# Designing a minibinder against an SCP2 domain-containing protein

The target is an SCP2 domain-containing protein from Candidatus Lokiarchaeota.

Target sequence: MIDSNTIVMMLNSLESTENKFKSTLDELIKLGITSANNSKEIHEDLKLYEDTIYHVYIYDIDYNIWIKKVEGFLTYNNSYYEANSEEINVVHIILTKKNLRKIITRKIQVADAYMRGLIKIRGSDEYMSGLIKIKNILKSFFTNMNYLAEDIN

Starting binder sequence: FELDYSKFSPEEKELVSIVKEEAAKGGVSWEAVRNGETAVAVAKVDLDADSEEDKARQKQSFLRNFDGFRQMLQRKEAEQIARAQ

A model of the two together, with the target as the first chain:
């Protein structure tokens, strides 16, 4: 379990310079993946839905994040990932730095952000399928991160 | 007849809750939303927006995405009516 004060400090750093945002986000994702891969509960939750490659494109800072889920286990890559030779569907999440921060700090629910057009979801052609897959991976990260939205600036 | 939400995924239930809340804020009954009689366009949402143009964009996006949501509800209702026969 990651210390909540450390998580709060890292999340508050996401309003900093572009480089600090990228490095802090990278560290948060690595922590979340390590925690998820060592948790039986999270592993079983992730297996409820099909294997998926998550591509997060933060377009206002031209930053790409790739997370691969296979059999409930996550791997992280922050460089370009070519998925077209695999059987795994890719979900593209396209948003701004500001809106990503709002989602991961729980200032806005993902479904609400989707309805308002604050995120674009591509690569999934079944209605709601992309949103369901995004909620699945976010739940895995949030299960081990105990913080209140009001503690984040 | 009432929809059986036990057949909805947790994520679909969450969307139902969000739309119900927005309808209530706008003074629109859930029945009107389900029947397609009124769009959920009038919700008085305290939007975290950068400008009046951004507020309008978010509202328009909500209206467009609402059509997909309503179609999903209509499909679920049709399926449950068919099974009740």
């Amino acid at each position: 379990m990651i210390d909540s004060n450390t998580i709060v400090m890292m999340l508050n750093s996401l309003e900093s310079t572009e480089n600090k945002f990228k490095s802090t986000l990278d560290e948060l994702i690595k922590l979340g993946i390590t925690s998820a891969n060592n948790s039986k509960e999270i592993h079983e939750d992730l297996k409820l839905y099909e294997d998926t490659i998550y591509h997060v494109y933060i377009y206002d800072i031209d930053y790409n994040i790739w997370i691969k889920k296979v059999e409930g286990f996550l791997t992280y890559n922050n460089s370009y990932y070519e998925a077209n030779s695999e059987e795994i569907n890719v979900v593209h999440i396209i948003l701004t730095k500001k809106n990503l921060r709002k989602i991961i700090t729980r200032k806005i629910q993902v479904a609400d952000a989707y309805m308002r057009g604050l995120i674009k979801i591509r690569g999934s052609d079944e209605y709601m399928s992309g949103l369901i897959k995004i909620k699945n991976i976010l739940k895995s990260f949030f299960t081990n991160m105990n913080y209140l939205a009001e503690d984040i600036n | 007849f009432e929809l059986d939400y036990s057949k909805f995924s947790p994520e679909e239930k969450e969307l139902v809750s969000i739309v119900k809340e927005e309808a209530a804020k706008g003074g629109v009954s859930w029945e009107a939303v389900r029947n397609g009689e009124t769009a959920v366009a009038v919700a008085k949402v305290d939007l975290d927006a950068d400008s009046e143009e951004d507020k309008a964009r978010q509202k328009q996006s909500f209206l467009r995405n609402f059509d997909g949501f309503r179609q999903m509800l209509q499909r679920k209702e049709a399926e449950q009516i068919a099974r009740a026969q």

Nothing here has been measured at the bench: all structures and effects on binding are computed predictions.

## The binder's loop and the charged side chains of helix 1

Trial 1 makes L47A + D50P in the binder's loop, where L47 rests against target R116 and D50 forms a salt bridge with target K98. The variant is predicted to bind far more weakly than the start. It has no reliable placement on the target, so its contacts are unknown. Alanine probably reaches R116 poorly, while proline removes a charge and restricts the backbone.

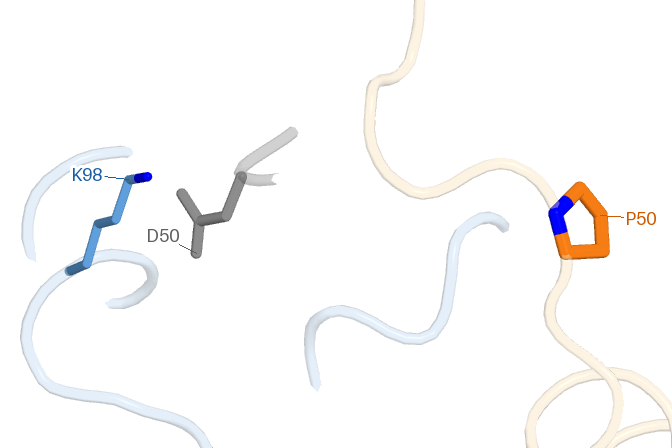
D50P overlaid on the earlier pose beside target K98, with the old side chain gray, the new one orange and the target blue. Only one of the repeated predictions is pictured each time, with dashes for its possible hydrogen bonds; the discussion ignores those that don't recur across predictions.

Trial 2 is E14V + D48T. Binder E14 pairs with target K135, and D48 grazes target K98 and K102. Predicted affinity is much lower, and no clear binding arrangement emerges. Removing two acids near target lysines may weaken the electrostatic attraction.

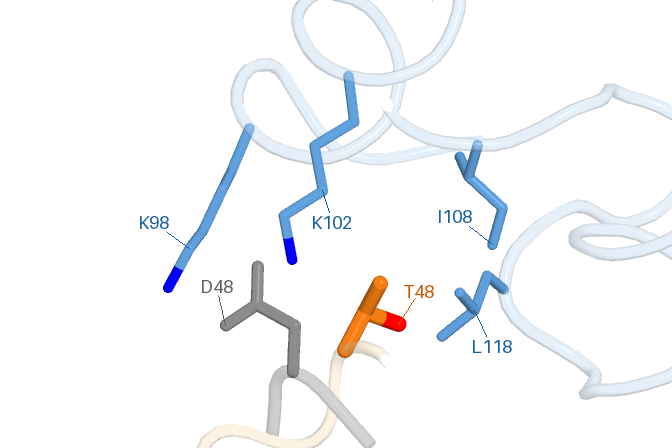
D48T with target K98, K102, I108 and L118.

Trial 3, E11R + L47R, replaces a glutamate that hydrogen-bonds to target Y49 and touches I132, along with the leucine on target R116. It scores below the start, with its position uncertain. A new arginine beside R116 could be repelled by the like charge.

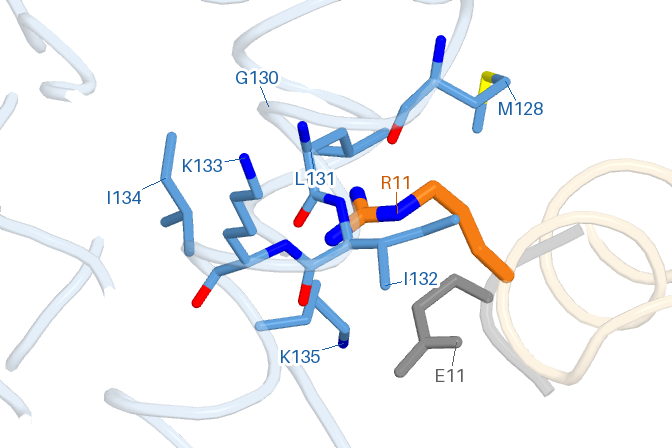
E11R overlaid on the earlier pose, near target L131, I132 and K135.

## Helices 1 and 4 around target M115 and Y127

Trial 4 makes Q58S + F69M in helix 4. Binder Q58 lies against target R116 and L118, and the backbone of F69 hydrogen-bonds to target Y127. The pair scores far below the start and cannot be placed with confidence. Serine may be too short to cover the surface that glutamine does.

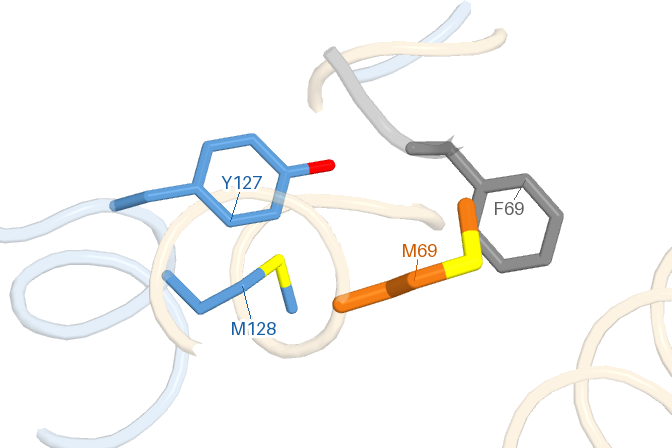
F69M overlaid on the earlier pose, with target Y127 and M128.

In trial 5, L15I + V19E, the old leucine nestles among target M115, M128 and L131, while the valine just reaches M115. Binding is predicted to be much weaker, and the geometry is unresolved. Isoleucine's branch near the backbone may fit poorly, or glutamate may bring a charge too close to a nonpolar patch.

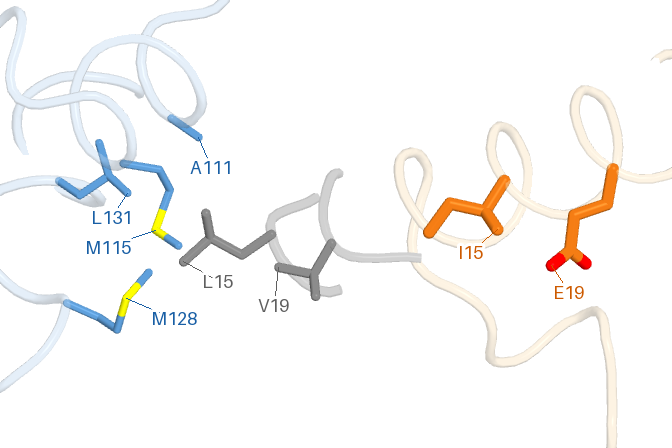
L15I + V19E overlaid on the earlier pose, with target A111, M115, M128 and L131.

Trial 6, E11D + D48E, shortens the acid contacting target Y49 and I132 and lengthens the one near target K98 and K102. Predicted affinity is lower, with no dependable pose. Since both charges are preserved, reach or backbone preference probably matters.

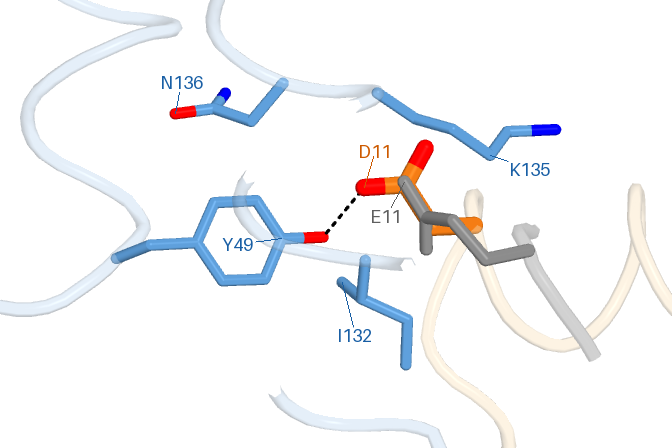
E11D with target Y49, I132, K135 and N136.

Trial 7 is Q58Y + N65M. Binder Q58 contacts target R116 and L118, while N65 sits against target Y114 and M115 and hydrogen-bonds to their backbone. The variant scores below the start. Its contacts are uncertain, but methionine cannot reproduce the amide's hydrogen bonds, which is one plausible cost.

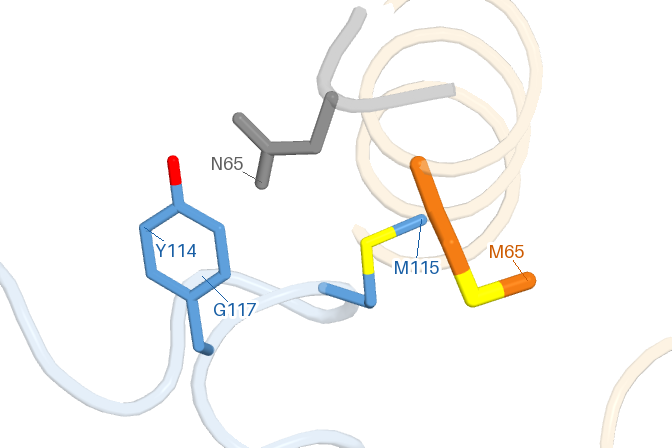
N65M overlaid on the earlier pose, with target Y114, M115 and G117.

Trial 8, Q58D + F69W, again changes the residues facing target R116 and L118 and target Y127. It is predicted to bind more weakly, without a settled orientation. An acid might seem to suit R116, but aspartate offers less reach than glutamine, and tryptophan may be hard to accommodate.

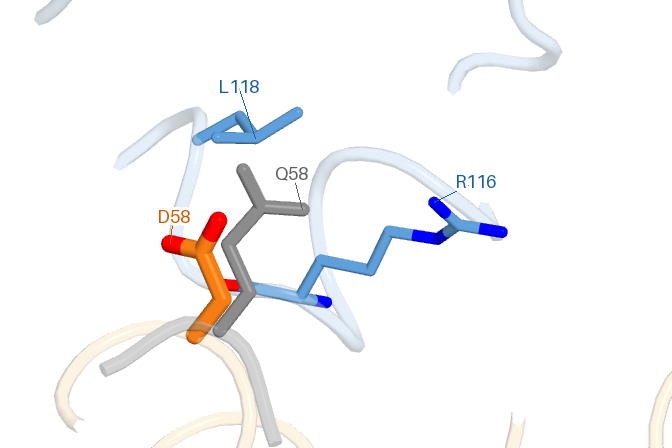
Q58D overlaid on the earlier pose, with target R116 and L118.

Trial 9 makes V19I + M72N, where the valine skims target M115 and the methionine leans on target Y127. Predicted affinity is lower, and the complex is poorly defined. Short, polar asparagine is probably a poorer partner for the aromatic ring.

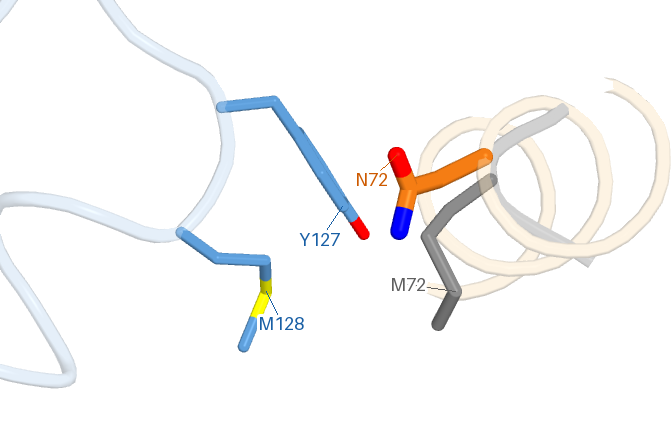
M72N overlaid on the earlier pose, with target Y127 and M128.

Trial 10, L15S + D50E, alters the leucine on target M115, M128 and L131 and the aspartate paired with target K98. It scores far below the start, which remains the running best. No trustworthy structure results, though serine likely gives up hydrophobic contact and the longer acid may meet K98 less well.

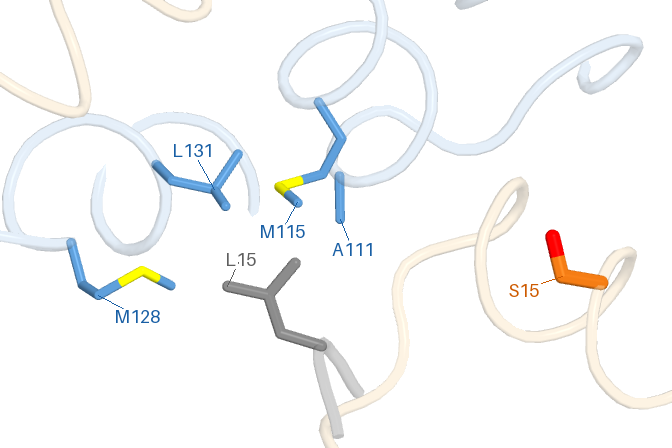
L15S overlaid on the earlier pose, with target A111, M115, M128 and L131.

## The contacts at target I132, M115 and R116

Trial 11 is E11N + F62I. Binder E11 hydrogen-bonds to target Y49 and touches I132, while F62 lies on target M115 and shares a backbone-to-backbone hydrogen bond with it. The variant is predicted to bind far more tightly and becomes the running best, carrying both swaps forward.

Binder N11 keeps only the I132 contact, and I62 retains the backbone bond but now rests against target R116. The whole binder shifts: its E14 trades the salt bridge to target K135 for contact with I132, its L15 reaches target Y127, and its I18 moves from target A111 to K135. The smaller side chains may let the helices seat better, though neither swap can be credited alone.

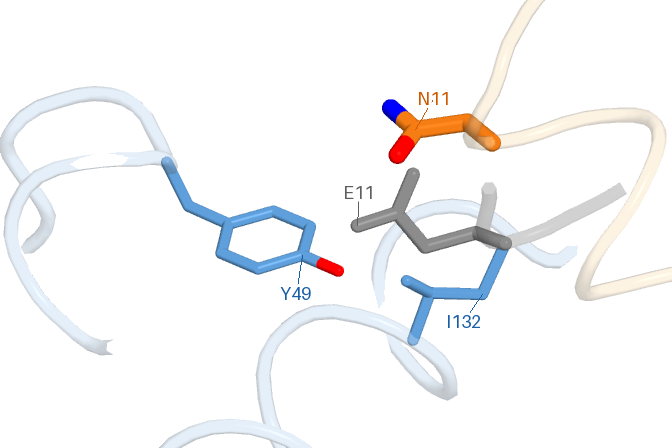
E11N with target Y49 and I132, the old binder overlaid on the new pose.

Trial 12 adds L47W + S61Y. Both old residues touch target R116, and binder S61 also hydrogen-bonds to the backbone of target M115 and G117. The result scores far below the running best and has no convincing placement. Two large rings probably crowd this closely fitted region.

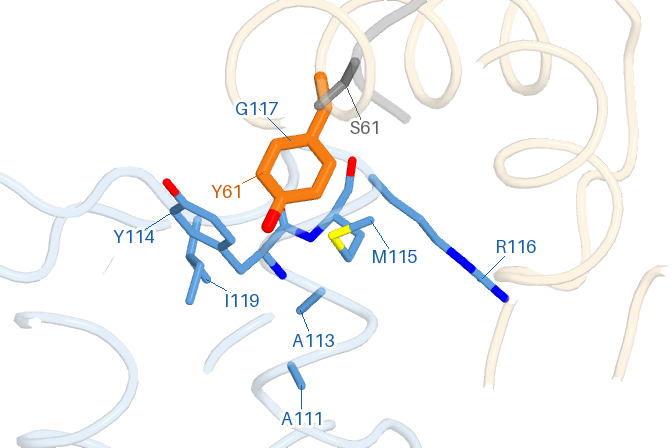
S61Y overlaid on the earlier pose, near target Y114, M115, R116 and G117.

## Helix 1 along target D112 and M128

Trial 13 makes E22I + L47A. Binder E22 lies against target A111, D112 and M115, close to the like charge of D112, and L47 contacts target R116. Predicted affinity is far lower. Binder I22 keeps A111 and M115 but loses D112, while A47 hardly reaches R116. Any relief from charge repulsion seems to be outweighed by lost contact.

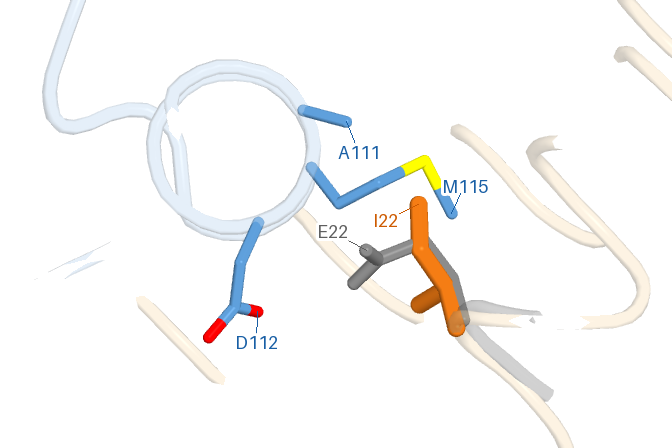
E22I with target A111, D112 and M115.

Trial 14 makes L15F + G26Y. Binder L15 touches target Y127 and M128, whereas G26 has no consistent partner. Predicted affinity is higher, and both swaps join the running best.

Binder F15 keeps the same partners, and Y26 covers target D112 and M115 while hydrogen-bonding to D112. Elsewhere in the binder, E22 gains a hydrogen bond to the D112 backbone, the D48 backbone gains one to target R116, and I62 adds contact with M115. The rings plausibly bury more surface, but their separate contributions are unknown.

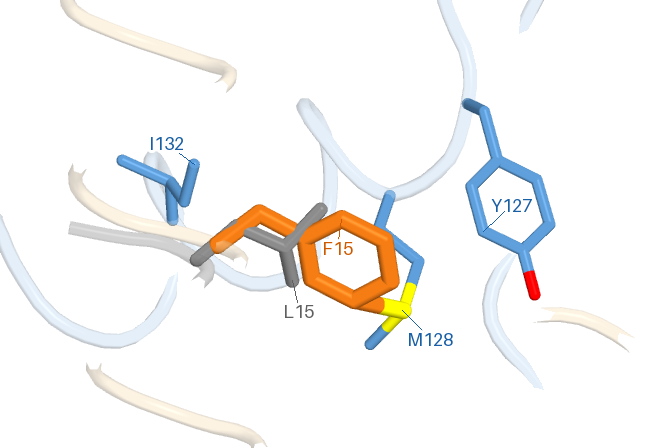
L15F with target Y127, M128 and I132.

## The target's backbone near G117 and the surface around Y127

Trial 15, Y26Q + S61I, replaces the tyrosine on target D112 and M115 and the serine bonded to the backbone of target M115 and G117. It is predicted to bind much more weakly than the running best, and its pose is in doubt. Losing either the ring or the serine hydroxyl could explain this.

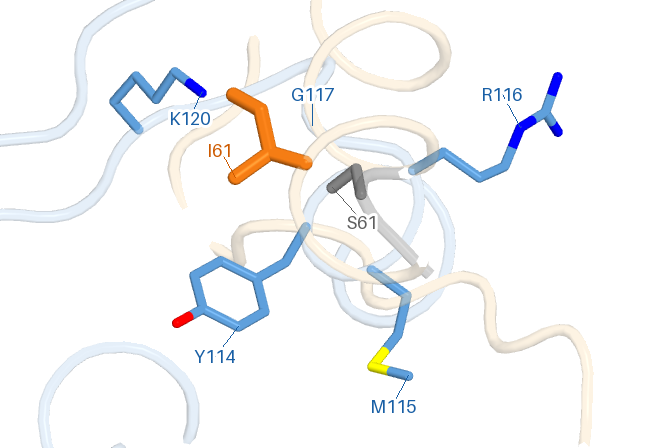
S61I overlaid on the earlier pose, near target M115, R116 and G117.

Trial 16 is F15Y + D50F, changing the ring against target Y127 and M128 and the acid paired with target K98. It scores far below the running best, with contacts that cannot be assigned. Phenylalanine cannot form the salt bridge, and tyrosine's hydroxyl may be costly to bury.

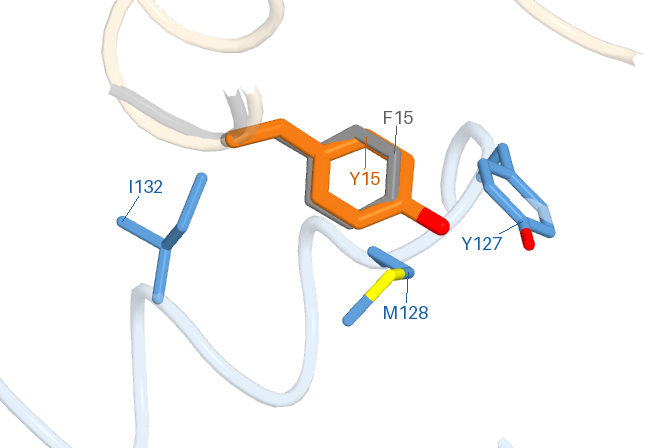
F15Y overlaid on the earlier pose, with target Y127, M128 and I132.

In trial 17, E14W + S61D, the old glutamate hydrogen-bonds to target Y49 and touches I132, while the serine bonds to the target backbone. Predicted affinity is much lower, and the binder finds no definite position. Tryptophan may disrupt the Y49 bond, and aspartate would be a poor partner for backbone carbonyls.

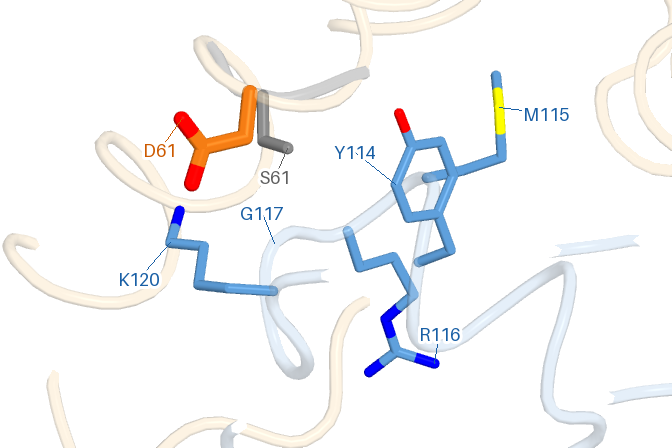
S61D overlaid on the earlier pose, near target M115, R116 and G117.

Trial 18 makes I18V + F69Y. Binder I18 rests on target K135, and F69 now only brushes target Y127. The variant is predicted to bind more weakly. Binder V18 still meets K135, and Y69 lies against target M115 and Y127, but binder E22 loses its bond to the target D112 backbone. That loss or the smaller valine may outweigh the added contact.

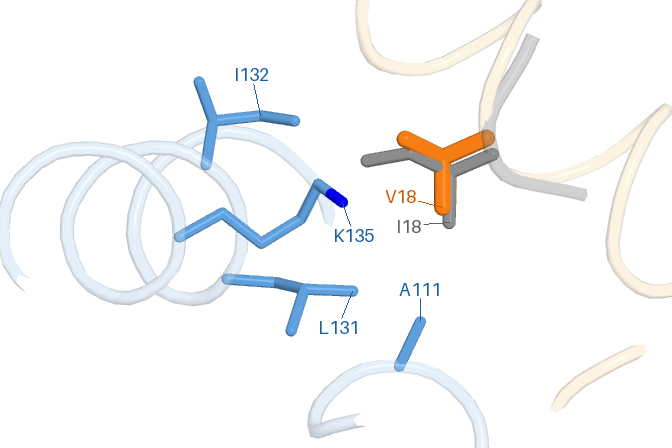
I18V with target A111, L131, I132 and K135.

Trial 19, E12K + F69R, changes a glutamate with no lasting target contact and the phenylalanine at the edge of target Y127. It scores far below the running best and yields no reliable complex. The old contacts do not explain so large a drop.

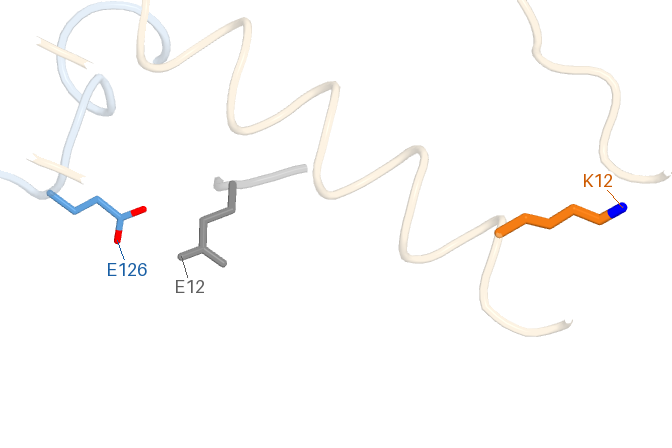
E12K overlaid on the earlier pose, with target E126.

## The whole interface

The best design of the series comes from trial 14. It carries E11N + L15F + G26Y + F62I and is predicted to bind far more tightly than the start, with a confidently modelled interface.

Final binder sequence: FELDYSKFSPNEKEFVSIVKEEAAKYGVSWEAVRNGETAVAVAKVDLDADSEEDKARQKQSILRNFDGFRQMLQRKEAEQIARAQ

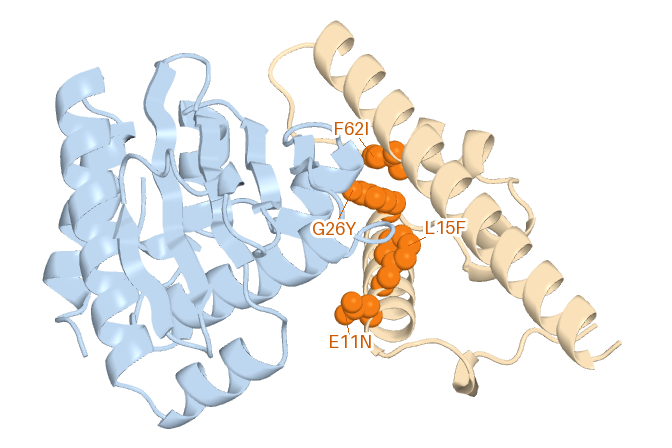
The final complex, with the target pale blue, the binder pale orange and side chains that differ from the start as orange spheres.

The predictions favor a binder that fits closely around target M115 and R116. Because every trial pairs two swaps, the preference at any single position remains an inference. In helix 4, small polar S61 and N65 hydrogen-bond to the target backbone, hydrophobic I62 and F66 cover target M115, and Q58 bonds to target R116. The binder's loop is best served by a medium-sized nonpolar L47 against R116 and a short acid, D50, opposite target K98.

Along binder helix 1, the favored combination puts aromatic F15 against target Y127 and M128, and Y26 against target D112 and M115. Binder N11 and E14 meet target I132, with E14 also bonding to target Y49. Binder I18 lies on target K135, and E22 reaches the backbone of target D112 despite their shared charge.

The predictions disfavor variants that put bulk or charge at binder position 61, shrink, enlarge or charge L47, or replace D50. The same holds for those with a hydroxyl or a β-branched residue at 15, and for every substitution tried at 14, 58 and 69.